# Design review of a minibinder against a Sphingomonadales protein

The target was a nucleotide modification associated domain-containing protein from Sphingomonadales, or possibly one domain of it.

Target sequence: MKGYVYITGTGADPAEFNNISDPTFGEAPSLGACMSNLREFVDIGDYLFVVSGKAKDLAQYVFGGMRVAEKIDHLAAYGRFPQNRLRMREDGVVVGNIIVDAKGNKHPLDHHADKGFDRRVKNFIVGADPLAIQSPKEVELARQQTLSKLSDIIGKQGNRPIDILGRQRKLNEDQVIEMINWLRGIKQDATK

Starting minibinder, 63 residues: MKFDVLDFDDNDDLRDYLIRFAREHGRYDRAAELENMSNRDFIKYLENGSAIAEIEAFYDSLV

Co-folded model of the target and the binder:
């Protein structure tokens, strides 16, 4: 068992802006549109964790994790997870993480380059056992703890998550277990 | 405007941009280096915070 932790795009913060629909830790936990080469290399049973993006005056935090349960193509995901199909919200924000239409062609709302489409649609990650940082208290604790905890788990120092992790970082089994236990601890502590 | 690796949510789009921008600025050695990495080598390349800092400094210097 191994894992990966990665940092999502600049400006993306689930708690403050509600502006991330990939990965999702909702009813159909999944990673489908971002990080296509990482999605190629994960195995079933591996774990994924995600850090919020750099945003003005906000501490970045690990906002969730999930186990890789399945790897399917986007056309199969389109059929199984209609709630994750790309669509435009009333405020103009594009949401969803399935970047194909019903025929398997590139969806008109997909902003990614045409060159990479074939790889990008091969490995839709169906998640299980999601650990989502959701409540305001959970978020508060995660923002306070993420930098130091990542430093402890990885054994590197830095002033920002990217200094410790790079863009993404492979985790060994012990590091995965430490991440899981930490996130569970935050969720438990938030209920006090 | 400073170059930000995290403006790209997909590493394939990032890699393609890095190759094209280096080529456009006459840095053919850099473009070839990136083009010749395997997919696995590129993902490992990005696991290092000092590699990220080097990329950002290099691409900032081209502007």
């Amino acid at each position: 068992m191994k894992g990966y932790v990665y940092i999502t795009g600049t400006g993306a913060d689930p708690a403050e802006f509600n502006n991330i629909s990939d990965p999702t830790f909702g009813e159909a936990p999944s990673l489908g549109a971002c990080m296509s080469n990482l999605r190629e290399f994960v195995d079933i049973g591996d774990y994924l964790f995600v850090v919020s993006g750099k945003a003005k005056d906000l501490a970045q935090y690990v906002f969730g994790g999930m186990r890789v349960a399945e790897k399917i193509d986007h056309l199969a995901a389109y059929g199984r997870f209609p709630q994750n199909r790309l669509r435009m919200r009333e405020d103009g924000v594009v949401v969803g993480n399935i970047i194909v239409d019903a025929k398997g062609n590139k969806h008109p709302l997909d902003h990614h380059a045409d060159k990479g489409f074939d790889r990008r649609v091969k490995n839709f990650i169906v998640g299980a056992d999601p650990l989502a940082i959701q409540s305001p208290k959970e978020v508060e604790l995660a923002r306070q703890q993420t930098l130091s905890k990542l430093s402890d788990i990885i054994g590197k120092q830095g002033n920002r998550p990217i200094d410790i992790l790079g863009r993404q970082r492979k985790l060994n089994e012990d590091q995965v277990i430490e991440m899981i236990n930490w996130l569970r601890g935050i969720k438990q502590d938030a209920t006090k | 405007m400073k170059f930000d690796v995290l403006d790209f949510d997909d590493n394939d789009d990032l890699r393609d941009y890095l190759i094209r921008f280096a080529r456009e600025h006459g840095r053919y050695d850099r473009a070839a280096e990136l083009e010749n990495m395997s997919n696995r080598d590129f993902i490992k390349y990005l696991e290092n915070g000092s590699a990220i800092a080097e990329i950002e400094a290099f691409y900032d210097s081209l502007v």

The target's site included a basic patch at K115, R119 and R120, a stretch from C34 to F41, a loop around T10, and a segment running from I162 into a strand ending at K170. All structures and outcomes here were computed predictions, untested by experiment.

## D13T

Binder D13, in helix 1, formed a salt bridge with target R120. For the D13T mutant, predicted affinity fell sharply relative to the starting design. The mutant could not be placed reliably on the target. Threonine carries no charge, so losing the attraction to the basic patch was a plausible cause.

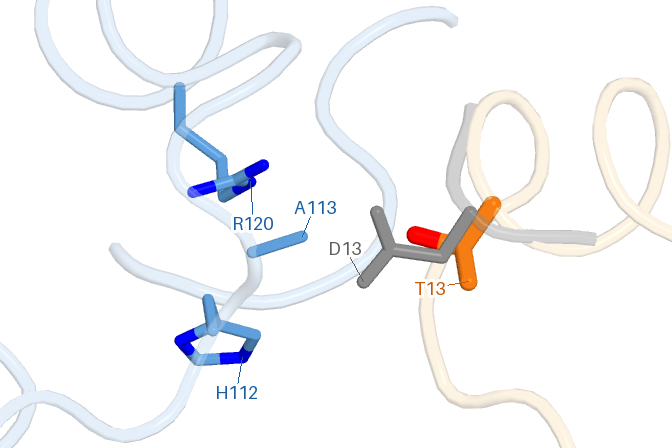
D13T beside target H112, A113 and R120, with the old side chain gray, the new one orange and target residues blue. Dashes in these pictures mark polar contacts in a single prediction; the text follows the consensus of the predictions, so the two can differ.

## F8V, N39I and I43P

Binder F8 hydrogen-bonded to target R167 through its backbone. In helix 3, N39 bonded to target E40 and R119 and rested against F41, while I43 lay against target N37, L38, F41 and Q168.

Relative to the running best, this mutant was predicted to bind far worse. V8 kept the backbone bond, but I39 only grazed its neighbors and P43 lost target L38 and Q168. Lost hydrogen bonds, reduced packing and proline's strain on a helix could all have contributed.

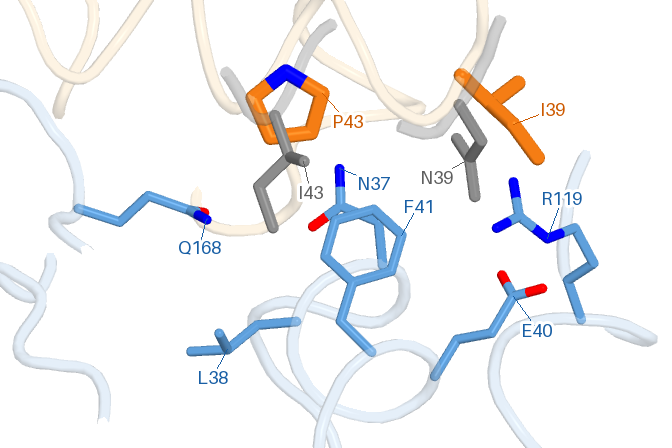
I43P and N39I with target N37, L38, E40, F41, R119 and Q168.

## D9V, D13N and D16P

Binder loop residue D9 touched target C34, paired with the backbone of M35 and hydrogen-bonded to H111 and H112. In helix 1, D13 and D16 formed salt bridges with target R120 and K115, respectively.

This mutant's modelled binding was much weaker than that of the running best, and no dependable bound arrangement emerged. Removing so much negative charge near the basic patch was a likely cause, although proline may also have disturbed the helix.

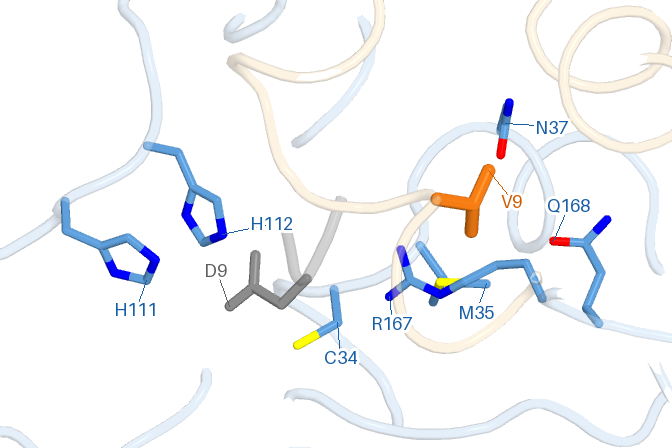
D9V overlaid on the earlier design's pose, near target C34, M35, H111 and H112.

## V5N, D13E and E47G

Binder loop residue V5 only brushed target R167, D13 paired with target R120, and E47, in helix 3, met target R169 through packing and a backbone hydrogen bond.

The combined change hurt predicted binding severely, leaving the binder's placement uncertain. Glutamate's extra length may have misplaced the charge, or glycine may have loosened helix 3, but the effects could not be separated.

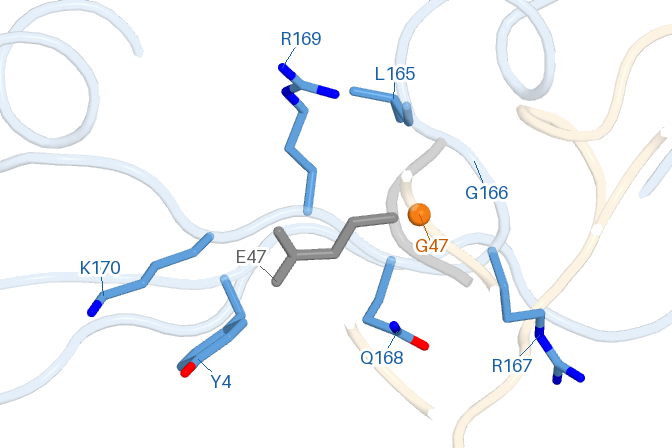
E47G overlaid on the earlier design's pose, near target Q168, R169 and K170.

## D10W

Binder D10, just before helix 1, hydrogen-bonded to target S36 and the M35 backbone and formed a salt bridge with R120. What D10W did was lower computed affinity greatly. No trustworthy pose was found. A bulky, neutral ring probably could not substitute for a small acid in this polar spot.

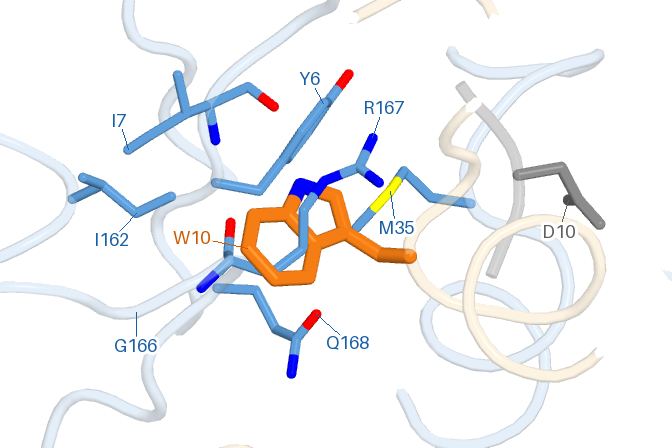
D10W overlaid on the earlier design's pose, with target I7, M35, R167 and Q168.

## N39D

Binder N39 rested on target F41 and hydrogen-bonded to target E40 and R119. For the N39D mutant, predicted affinity rose relative to the running best, still the starting design.

D39 formed a salt bridge with target R119, and binder E47 gained a backbone bond to target G166. Aspartate added charge with little change in shape, which probably suited the nearby arginine. N39D was carried forward.

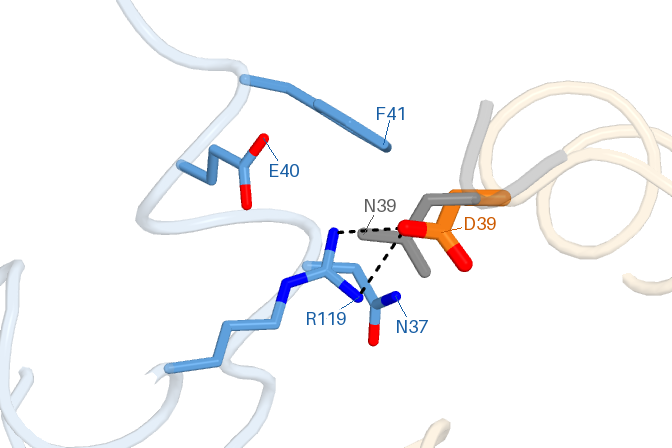
N39D with target N37, E40, F41 and R119.

## L46I

Binder L46, in helix 3, lay against target R167 and shared a backbone hydrogen bond with it. Relative to the running best, L46I was expected to bind far worse.

I46 kept those contacts, so they did not explain the drop. Others shifted, including loss of the bond from the binder's I43 backbone to target Q168. Isoleucine branches close to the backbone and may have altered how the helix sat.

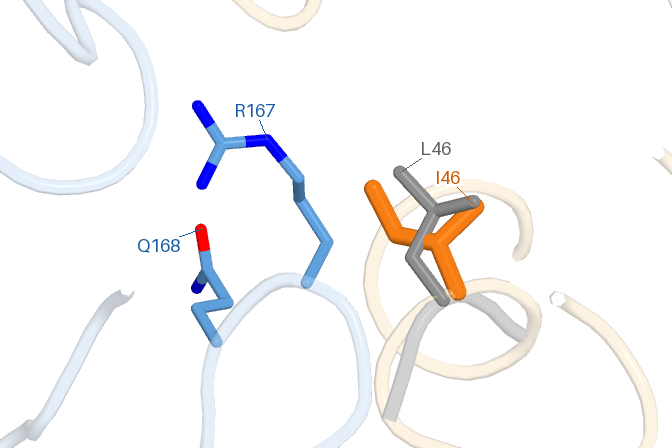
L46I with target R167 and Q168.

## I52V

Binder I52, in helix 4, contacted target I162 and G166. The I52V mutant's modelled binding was about level with that of the running best.

Valine still reached target I162 but not G166, which also lost its backbone bond to binder E47. Those contacts therefore appeared dispensable. The replacement was not kept.

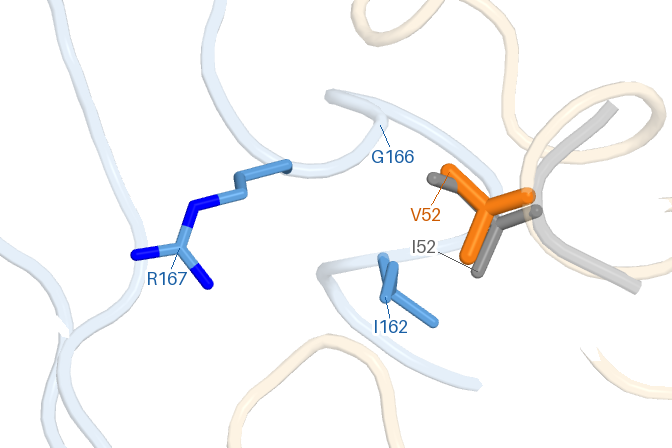
I52V with target I162, G166 and R167.

## I52Y

The same binder isoleucine, against target I162 and G166, was replaced with tyrosine. This change hurt predicted binding badly and gave no reliable placement. Since valine had been tolerated, the larger ring and its hydroxyl probably fitted poorly in a space suited to a compact aliphatic group.

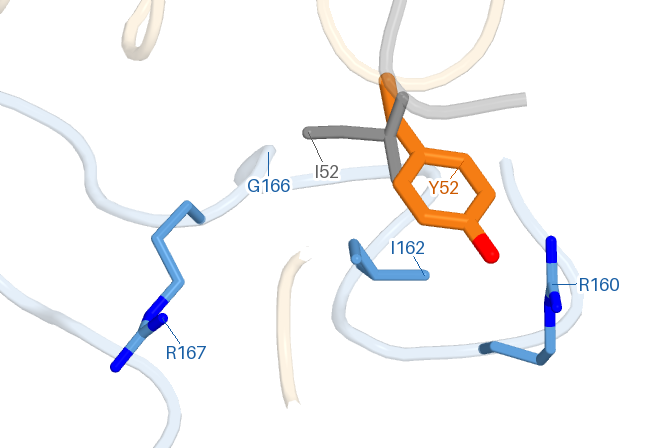
I52Y with target R160, I162, G166 and R167.

## N11D, I43F and G49P

Binder N11, in helix 1, hydrogen-bonded to target Q168, and I43 contacted target N37, F41 and Q168. G49, in helix 4, only skimmed target K156, I162, D163 and G166.

Together, these replacements raised predicted affinity. D11 settled against target M35 and N37, hydrogen-bonding to N37 and the backbone of S36 and N37. F43 added target Y4 and L38 to the earlier packing, and P49 rested against target D163 and G166.

Aspartate may have capped the start of the target helix, phenylalanine may have covered the hydrophobic patch more fully, and proline may have steadied the beginning of helix 4. None could be credited alone. All three joined N39D in the running best.

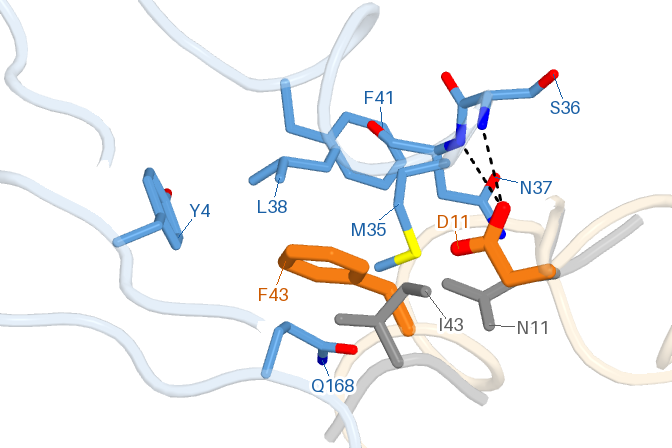
I43F and N11D with target Y4, M35, S36, N37, L38, F41 and Q168.

## E47H

Binder E47 lay against target R169, bonded to it through its own backbone, and also hydrogen-bonded to the target's K170 backbone. For the E47H mutant, computed affinity fell relative to the running best.

Histidine still touched and hydrogen-bonded to target R169 but lost K170. This modest change in contacts did not clearly explain the decline.

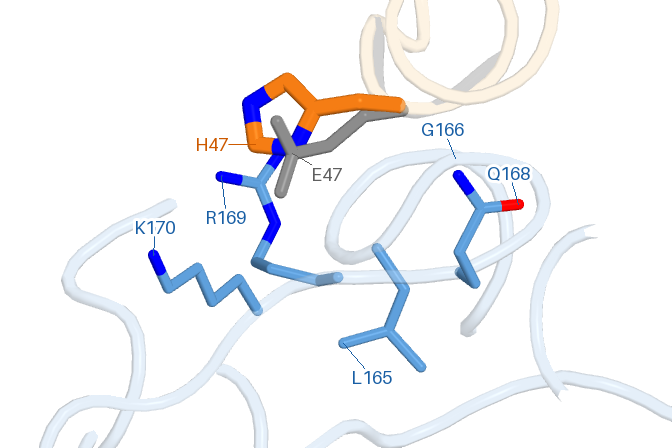
E47H with target Q168, R169 and K170.

## L14K

Binder L14, in helix 1, made only glancing contact with target R167. Relative to the running best, L14K was predicted to bind far worse.

Lysine put a positive charge near that arginine, and binder D11 and D13 lost contacts with target M35, S36 and A113. Repulsion probably shifted the helix, though losing leucine may also have weakened the binder's own packing.

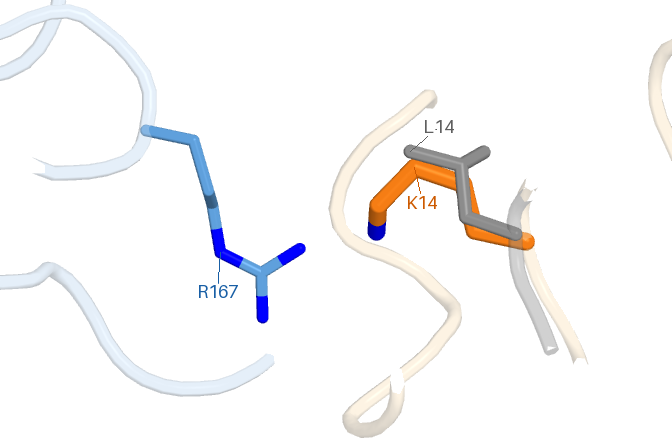
L14K with target R167.

## D9T

Binder D9 contacted target C34, the M35 backbone, H111 and H112. The D9T mutant's predicted binding was roughly on par with that of the running best.

Threonine kept the packing with target C34 and the backbone bond to M35 while giving up the histidines, suggesting that an acid was not essential here. The running best retained D9.

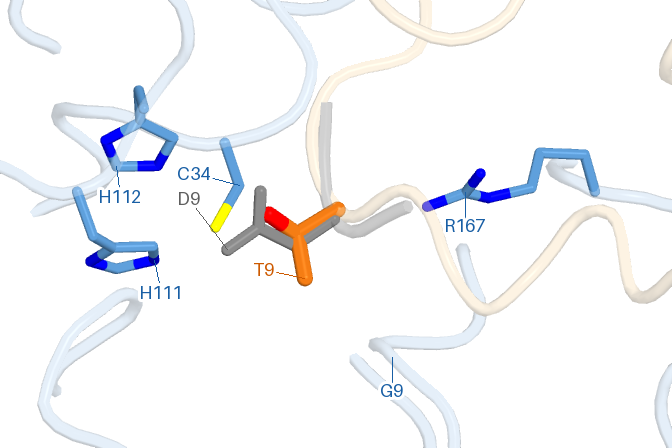
D9T with target C34, H111 and H112.

## D4S, D12S and E47M

Binder loop residue D4 bonded to target T10 and paired with K54. D12, in helix 1, touched target S36 and formed a salt bridge with R119, while E47 engaged target R169 and K170.

The combined change was about neutral for modelled binding and was not kept. S4 scarcely reached the target, S12 hydrogen-bonded to target R120, and M47 lay against target Y4 and Q168. New hydrogen bonds elsewhere, to target T10 and M35, may have offset the lost salt bridges, or those bridges may have mattered little.

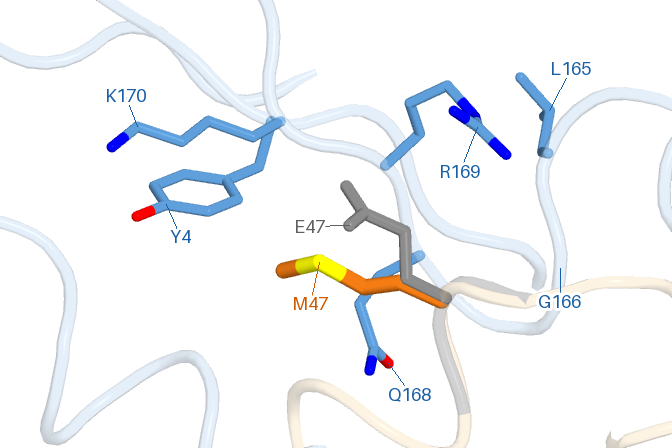
E47M in the combined mutant, with target Y4, Q168, R169 and K170.

## E47M

Binder E47, the partner of target R169 and K170, was next changed to methionine alone. This left predicted affinity essentially unchanged.

M47 again turned to target Y4 and Q168, suggesting that nonpolar packing could stand in for glutamate's contacts. It also implied that methionine had not been masking a large cost from D4S and D12S. The running best kept E47.

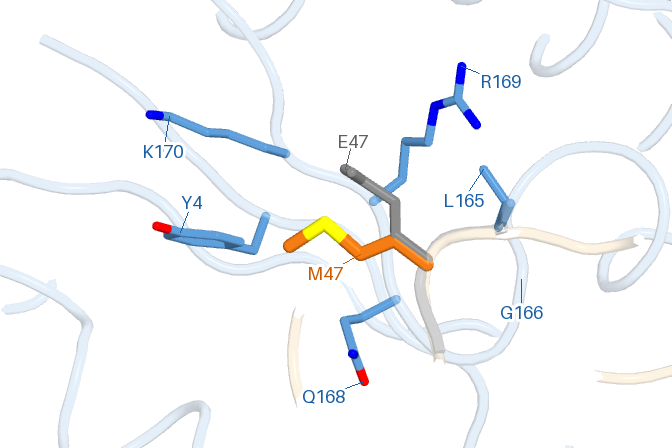
E47M alone, with target Y4, Q168, R169 and K170.

## L6S, L46M and E47K

Binder loop residue L6 nestled among target I7, I162 and R167 and paired with the T10 backbone. Binder L46 contacted target R167, and E47 contacted target R169 and K170.

For this mutant, predicted affinity fell relative to the running best. S6 kept its backbone pairing but lost the packing, M46 preserved leucine's contacts, and K47 retained only the backbone bond to target R169. Lost hydrophobic contact and a lysine beside a basic strand were both plausible causes, though no replacement was isolated.

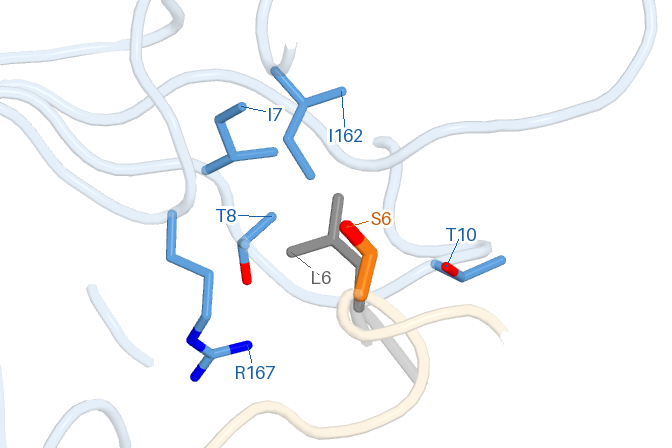
L6S with target I7, T8, T10, I162 and R167.

## The final design: N11D, N39D, I43F and G49P

The best design overall carried these four replacements. It was predicted to bind far better than the start, and its interface was modelled with confidence.

Final sequence: MKFDVLDFDDDDDLRDYLIRFAREHGRYDRAAELENMSDRDFFKYLENPSAIAEIEAFYDSLV

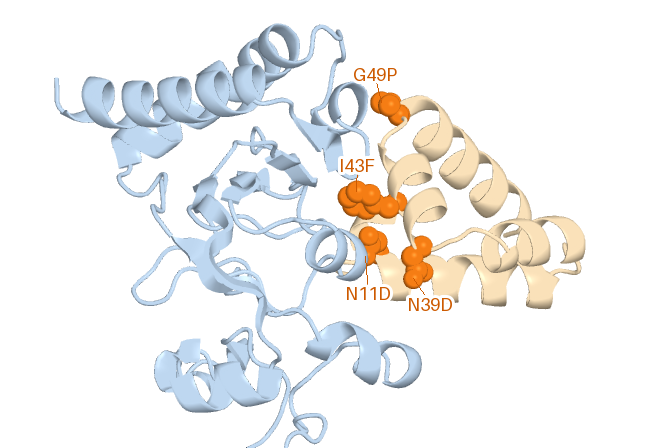
The whole final complex, with the target pale blue, the binder pale orange and side chains that differ from the start as orange spheres.

## What the target wanted from a binder

The predictions favored small acids facing the target's basic patch: binder D10 and D13 toward target R120, and D39 toward target R119, despite nearby target E40. Binder D11, at target S36 and N37, belonged to a favorable combination. Not every acid was needed, since binder position 9 accepted threonine and positions 4 and 12 accepted serine alongside E47M.

They also favored well-fitted nonpolar side chains: leucine at binder position 46 against target R167, and isoleucine or valine at 52 against target I162. Support for binder F43 at target Y4, L38 and F41, for binder P49, and for binder L6 near target I7 came only from combined replacements. Binder position 47 did about equally well with glutamate or methionine.

On the binder, the predictions argued against tryptophan at 10, threonine at 13, lysine at 14, isoleucine at 46, histidine at 47 and tyrosine at 52. Prolines at 16 and 43, and glycine or lysine at 47, were also suspect, though they appeared only in unfavorable combinations.